Our target is flavodoxin from Clostridium, and here is its sequence: MKKVSIIYWSLGGNIEVLANVIADSAKEHGAEVILKHVADADVEDVRNADAVAFGSPAKDSTKIEQREMHPFIENLSELKFENKECILFATYGWIENTFMDIWKKEMKSYGFNIIGDLAVKESPTKAQIEHAKELGKMLAQ

Our binder is a nanobody of 115 residues, and it starts out like this: QLQLVESGGGLVQAGGSMRLSCAASRNINLLRMGWHRQAPGKQRELVAKISYRYIRYADSVKGRFTISRDNTKNTVYLQMNSLKVEDTAVYYCAAYEQGILERYWGQGTQVTVSS

Structure prediction before any mutation:
Amino acid sequence: MKKVSIIYWSLGGNIEVLANVIADSAKEHGAEVILKHVADADVEDVRNADAVAFGSPAKDSTKIEQREMHPFIENLSELKFENKECILFATYGWIENTFMDIWKKEMKSYGFNIIGDLAVKESPTKAQIEHAKELGKMLAQ
Amino acid sequence: QLQLVESGGGLVQAGGSMRLSCAASRNINLLRMGWHRQAPGKQRELVAKISYRYIRYADSVKGRFTISRDNTKNTVYLQMNSLKVEDTAVYYCAAYEQGILERYWGQGTQVTVSS
């Protein structure tokens, strides 16, 4: 059974909606899923998973959430993962979506294999919800 | 822009203690701060780092070195106890901010541990 960890930061918003959609889809496709807010996560949740998903709202055009999510992400830099499958999902508002490319480059430098991403302006559309379901399927397979 | 200035280095005998300081030119509360060191002929290596939630140490310094920060002074400290000759190096303060490809570095402060 493939182990999938989904770790996100949210204050009860659209990131949590996306995280649950991805988690439910991964479960439907046979994965053992851990779904955690980043405040409850640790490095072992990433190390022990076969595939991972990270979710965050954008702080600005270049940064994700900076109090809890980015420190957790940067803390992974020393583990030197070997091509671990990873998706990234995010929301943003009145900014340009340049943070996702920056975030993908950061994760690749830590040894993750970015197999997909989804950045949603404010609320997800129906098509974006279907995209999130596809991401969950990819994590499970 | 972020400027980092280290101080507190010098000569110390093995078994002794020394405290390094790194003063930052702006607020560092949400940055990941750290200390690295470079011994002659070796590559720069992580010593310790601190963020809002996390502290990590290199195995070679665990139990002997303590990283801390004073948010009101925008200053990061490295308390070094039970110093060994192997700790001799130039110590650099570093800061990491997402979206910046290179870390911010100080100019370094020499620590020399004599036997």

Residues are numbered sequentially along each chain, so these are not standard antibody numbers. All the structures and binding effects we discuss are computed predictions, not measurements.

Let's get to know the site. On the target, a loop carrying K63, Q66, R67 and E68 leads into a helical stretch with H70, P71, F72, E74, N75, S77 and E78. Another helix brings E106 close by. It is a largely polar surface, with positive charges on the loop and negative ones along the helices.

In the starting nanobody, CDR1 puts L30 against the target's R67, and R32 against its E74 and N75. CDR2 spans the loop and the helical stretch, while CDR3 reaches toward the target's K63, H70 and E106. Each candidate is made from the best design so far, the incumbent, and is compared with it.

## Candidate 1: Q98→Y

We begin in CDR3 with Q98→Y, which comes out far behind in the prediction. The binder's glutamine rests against the target's K63 and H70, and it hydrogen bonds to Q66, E106 and the backbone of I64. With tyrosine there, the nanobody cannot be placed reliably, so we have no new contacts to inspect. A reasonable inference is that a bulky ring cannot stand in for a compact amide that both donates and accepts hydrogen bonds. The starting design remains the incumbent.

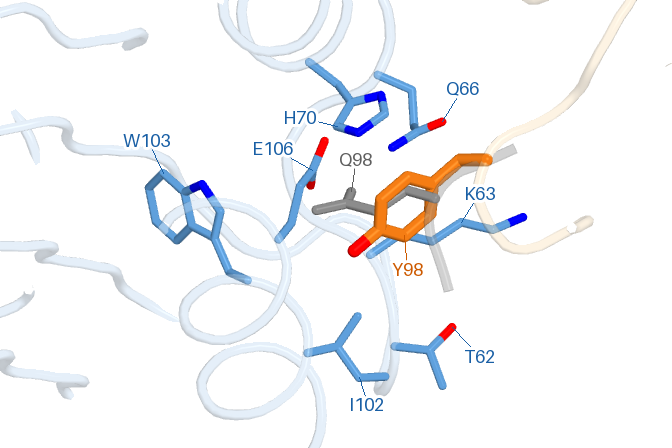
Q98→Y near target residues K63, Q66, H70 and E106, with the old side chain gray, the new one orange and the target's residues blue. Here and below, any dashes link polar atoms that lie close in one sampled model; the description keeps to bonds found in a majority of the models.

## Candidate 2: Y96→T

Nearby in CDR3, Y96→T ranks worse. The binder's tyrosine lies against the target's H70 and E74 and hydrogen bonds to E106. The threonine variant gives no trustworthy pose. Threonine does have a hydroxyl, but it sits close to the backbone, so it probably offers neither the reach nor the broad surface of the ring. We keep Y96.

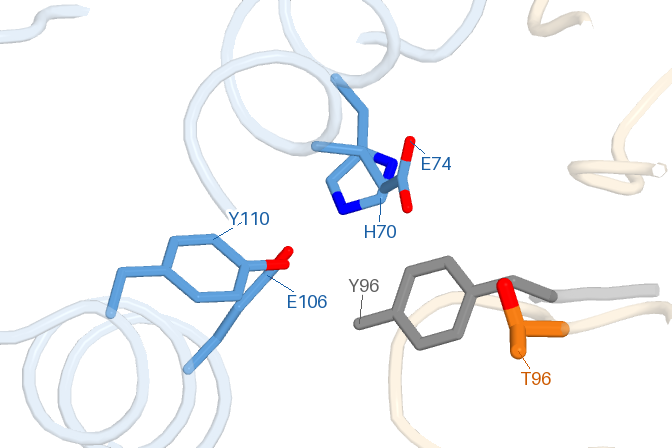
Y96→T among the target's H70, E74, E106 and Y110.

## Candidate 3: Y52→S

Moving to CDR2, Y52→S brings a predicted gain. Where the tyrosine leans on the target's R67, the serine hydrogen bonds to that residue's backbone. Elsewhere, the binder's R56 loses its hydrogen bond to the target's N75, yet the balance is favorable. A short polar side chain may simply fit better this close to the main chain of the target's loop. This candidate becomes the incumbent.

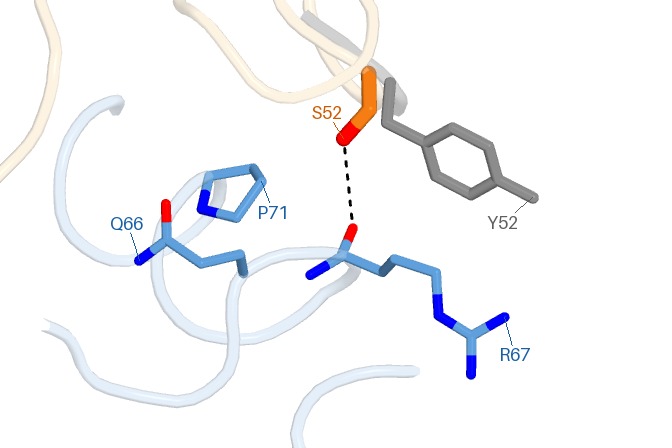
Y52→S beside target residues Q66, R67 and P71.

## Candidate 4: L30→S/E97→Y

Now a pair, L30→S/E97→Y, and the result is a large predicted loss. In the incumbent, L30 of CDR1 only grazes the target's Q66 and R67, while E97 of CDR3 lies along the target's K63 and forms a salt bridge with it. The variant has no dependable placement. Removing that charge pair is a plausible cause, but the mutations arrive together and we cannot divide the blame. Neither is kept.

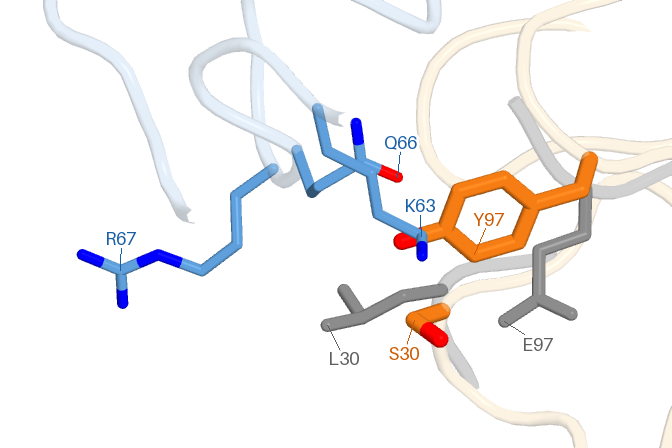
L30→S/E97→Y laid onto the incumbent's pose, with the target's K63, Q66 and R67.

## Candidate 5: K49→R

With K49→R in CDR2, the modelled interaction gets much weaker. The binder's lysine forms salt bridges with the target's E74 and E78 and hydrogen bonds to S77. Arginine retains only the bridge to E78.

The effects also spread. The binder's R53 gains contact with the target's F72, and its R56 pairs with the target's E78, but its Y96 lets go of the target's H70 and E106. Why should this happen when the charge is the same? Perhaps arginine's longer, flatter end cannot sit where lysine's compact tip does, and the interface shifts around it. K49 stays.

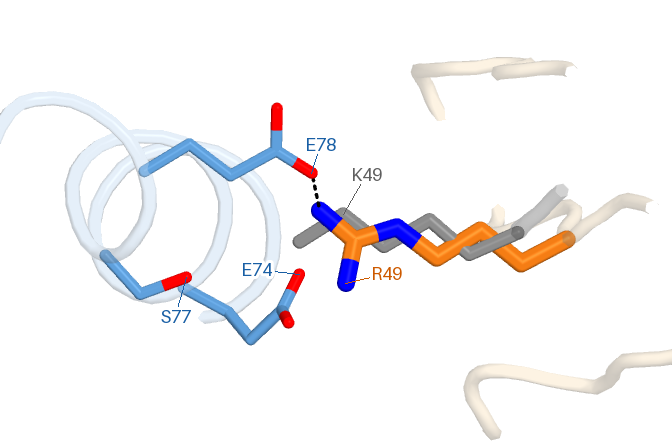
K49→R facing target residues E74, S77 and E78.

## Candidate 6: R32→V/R56→N

R32→V/R56→N replaces an arginine in each of CDR1 and CDR2, and it comes out ahead in the prediction. At binder position 32, valine gives up the salt bridge to the target's E74 but still sits against that residue. At position 56, an arginine touching the target's E78 becomes an asparagine that hydrogen bonds to the target's N75.

Notice that a design can lose a salt bridge and still rank better. The shorter side chains may settle more easily against the helix, although we cannot credit either mutation alone. Both join S52 in the new incumbent.

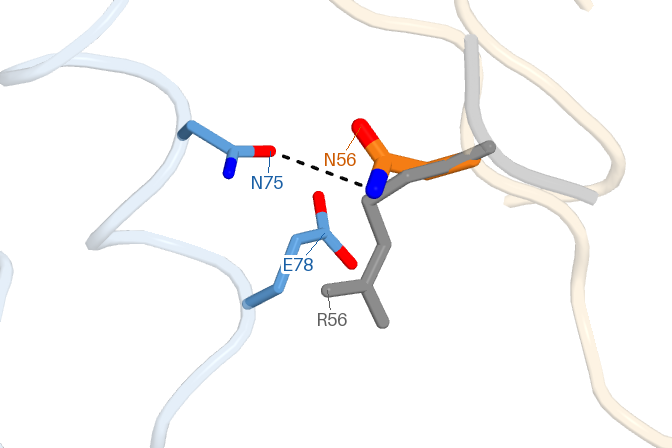
R56→N next to the target's N75 and E78.

## Candidate 7: L30→Y

In CDR1, L30→Y gives a predicted loss. The leucine touches the target's R67, whereas the tyrosine touches Q66 as well and hydrogen bonds to R67. Locally that looks attractive, but over in CDR2 the binder's N56 loses its hydrogen bond to the target's N75. Accommodating the ring may, in this design, cost more elsewhere than it earns on the spot. The incumbent holds.

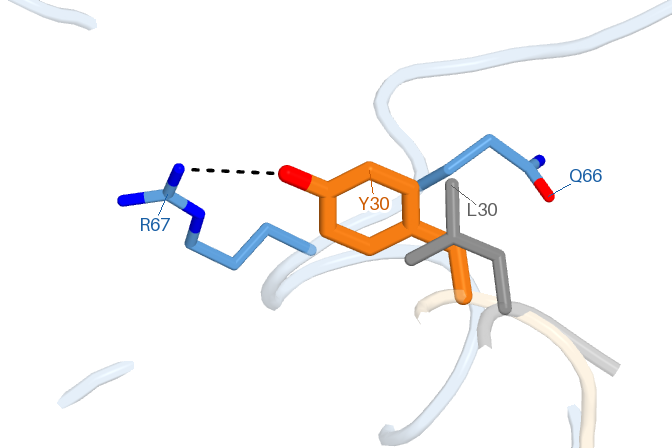
L30→Y alongside target residues Q66 and R67.

## Candidate 8: Q98→Y

Q98→Y, now in a binder carrying V32, S52 and N56, ranks far worse. The glutamine still hydrogen bonds to the target's Q66, E106 and I64 backbone, and still contacts K63 and H70. Tyrosine again leaves the pose uncertain. The mutations in the other loops apparently do not make this network dispensable, and Q98 remains.

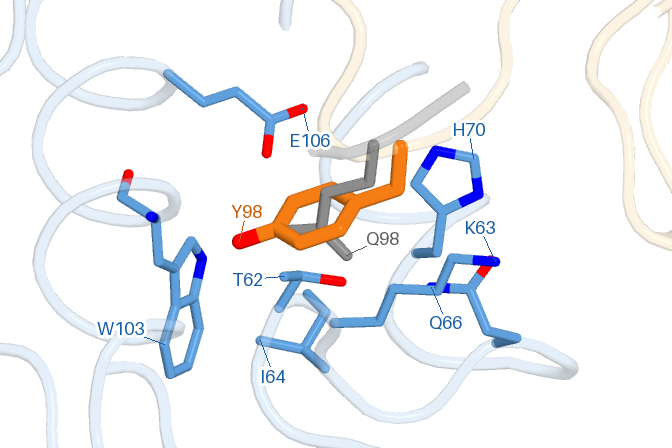
Q98→Y surrounded by the target's K63, I64, Q66, H70 and E106.

## Candidate 9: R103→Y

With R103→Y in the binder's CDR3, the modelled interaction gets stronger. The arginine has no lasting contact with the target, and the tyrosine only brushes the target's E74, so direct contact explains little.

Look instead at the binder's L101, which now nestles against the target's I102, K105 and E106, while the binder's Q98 slips off the target's K63. We might infer that tyrosine helps CDR3 adopt a shape that presents the leucine to this helix. There, an isoleucine and the hydrocarbon stems of charged side chains would make suitable neighbors. Y103 is carried into the new incumbent.

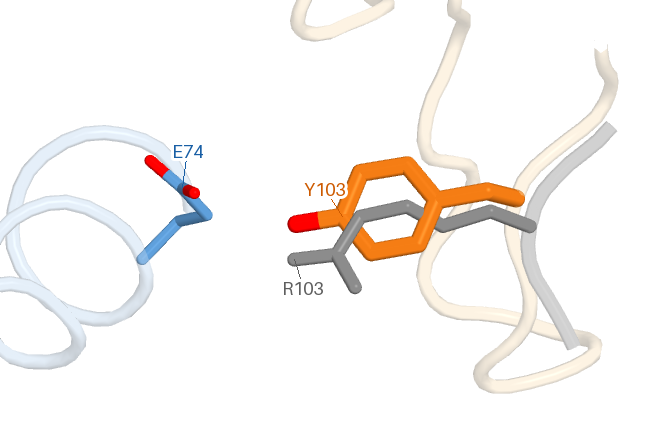
The binder's R103→Y with target residue E74.

## Candidate 10: L30→Y

On this incumbent, L30→Y comes out about level in the prediction. Leucine already contacts the target's Q66 and R67, and tyrosine does the same. This time we see neither the added hydrogen bond to R67 nor the loss at the binder's N56. The effect of a mutation can evidently depend on the rest of the design. With no advantage to the ring, L30 stays.

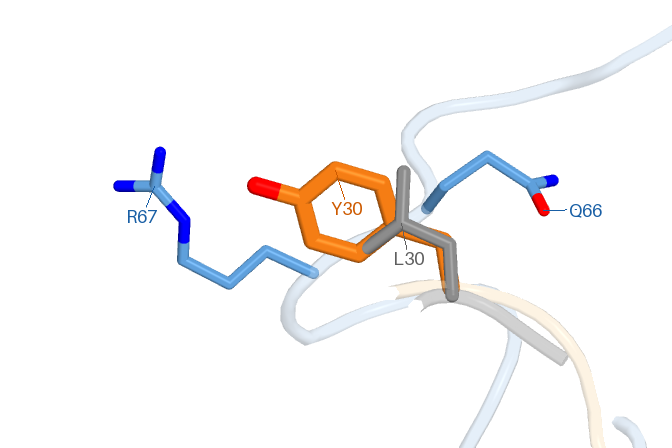
L30→Y against the target's Q66 and R67.

## Candidate 11: Q98→Y

Q98→Y with Y103 in the binder produces a large predicted loss. Here the glutamine lies against the target's H70 and E106, with its hydrogen bonds to Q66, E106 and the I64 backbone intact. No convincing complex emerges for the tyrosine. Even a design that has gained the L101 contacts seems to depend on this glutamine, so the incumbent is unchanged.

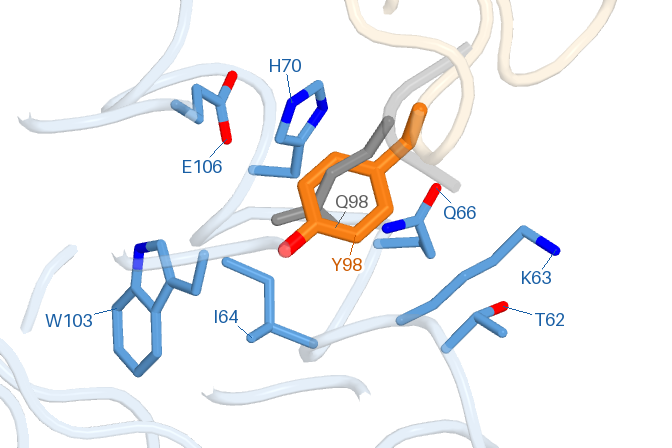
Q98→Y amid target residues I64, Q66, H70, W103 and E106.

## Candidate 12: V32→A/Y54→R

The combination V32→A/Y54→R falls far behind in the prediction. In the incumbent, V32 touches the target's E74, and Y54 in CDR2 spreads across the target's P71, F72 and N75. The variant cannot be positioned with confidence. Proline and phenylalanine are natural partners for an aromatic ring, which a flexible, charged arginine may replace poorly. Alanine also offers less surface than valine, so either mutation could contribute. We take neither forward.

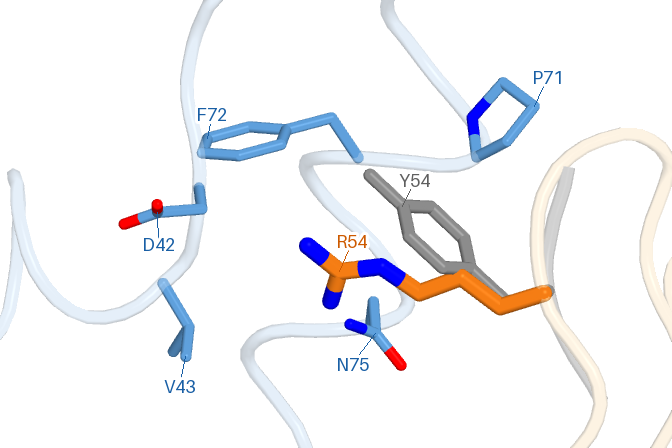
Y54→R laid onto the incumbent's pose, near the target's D42, V43, P71, F72 and N75.

## Candidate 13: Y96→R/Q98→I

Within CDR3, Y96→R/Q98→I makes the modelled interaction much weaker. Both original side chains contact the target's H70 and hydrogen bond to E106, and the glutamine also ties into Q66 and the I64 backbone. We get no reliable pose for their replacements. Isoleucine's side chain cannot form hydrogen bonds, and arginine may not reproduce the fit of the ring, even with glutamates nearby. That agrees with the earlier losses at both positions, though it does not separate their effects. The incumbent stands.

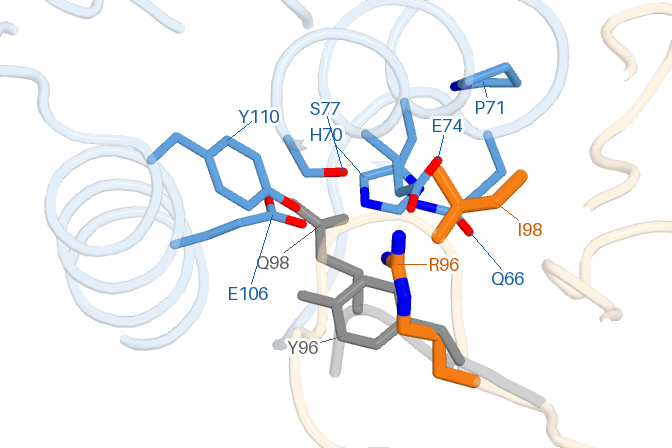
Y96→R/Q98→I laid onto the incumbent's pose, with target residues including Q66, H70, E74 and E106.

## Candidate 14: Q98→K

Q98→K ranks far worse. You might expect lysine to pair with the target's E106, but the prediction settles on no clear binding arrangement. Glutamine links E106 with the target's Q66 and I64 backbone, using an amide that can donate and accept hydrogen bonds. Lysine is longer and can only donate. Taken with the tyrosine results, this suggests that the position needs glutamine's particular size and bonding geometry. We retain Q98.

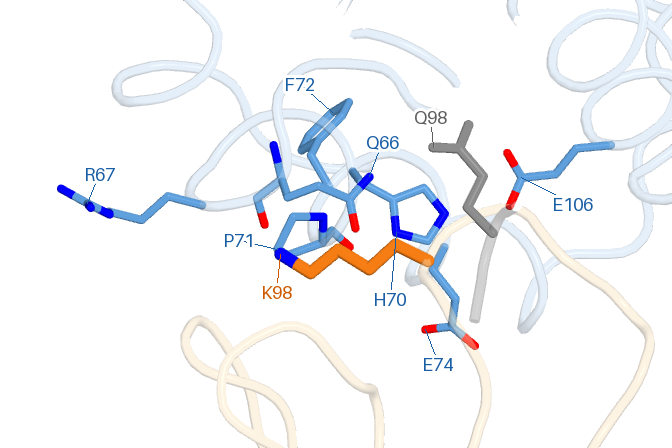
Q98→K laid onto the incumbent's pose, with target residues including Q66, R67, H70 and E106.

## Candidate 15: K49→F

In CDR2, K49→F leads to a large predicted loss. Phenylalanine can supply neither lysine's salt bridges to the target's E74 and E78 nor its hydrogen bond to S77, and the variant's placement is unresolved. Since arginine also does poorly here, the likely requirement is a positive charge delivered with lysine's shape and reach. The incumbent keeps its place.

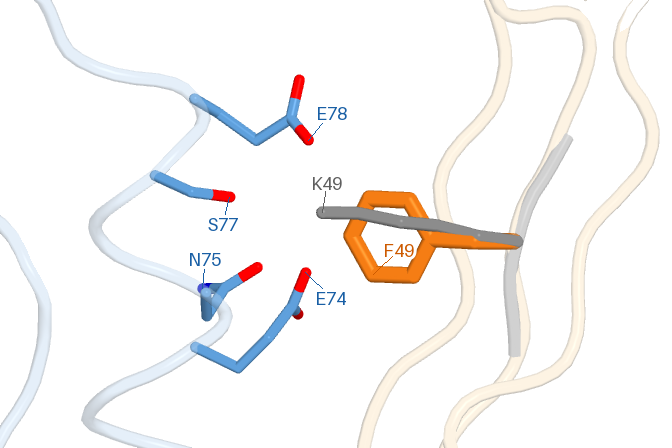
K49→F laid onto the incumbent's pose, by the target's E74, N75, S77 and E78.

## The resulting design

The best design overall carries R32→V/Y52→S/R56→N/R103→Y. It ranks far better than the start, and its interface is predicted with confidence.

Here is its sequence: QLQLVESGGGLVQAGGSMRLSCAASRNINLLVMGWHRQAPGKQRELVAKISSRYINYADSVKGRFTISRDNTKNTVYLQMNSLKVEDTAVYYCAAYEQGILEYYWGQGTQVTVSS

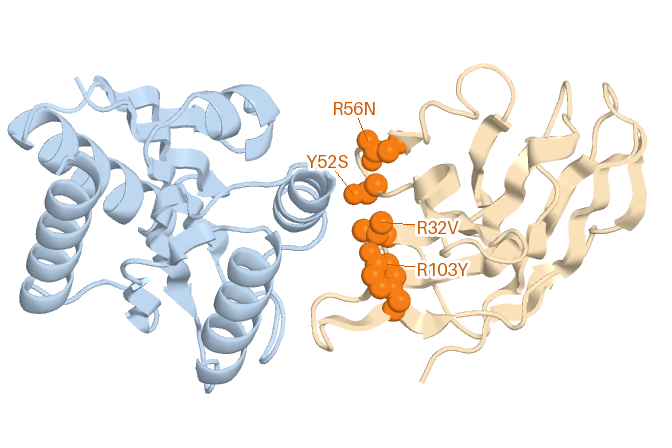
The whole final complex, with the target pale blue, the binder pale orange and the side chains that differ from the start as orange spheres.

So what does this flavodoxin want from a binder? Above all, the predictions favor precisely fitted polar side chains. They favor lysine at binder position 49, meeting the target's E74, S77 and E78, and glutamine at 98, joining the target's loop to E106. Tyrosine at 96 supports these with a ring against the target's H70 and E74 and a hydrogen bond to E106. The binder's Y54, over the target's P71 and F72, and its E97, paired with the target's K63, also look worth preserving, although each is changed only alongside another mutation.

Around that core, the predictions favor compact residues on the binder: serine at 52 against the target's R67 backbone, and valine at 32 together with asparagine at 56 along the helix. They also prefer tyrosine at binder position 103, possibly because it helps L101 reach the target's I102, K105 and E106. Leucine is enough at position 30.

What they discourage is replacing the binder's Q98 with a ring or a positive charge, shrinking Y96 to threonine, or exchanging K49 for a hydrophobic ring or even for arginine.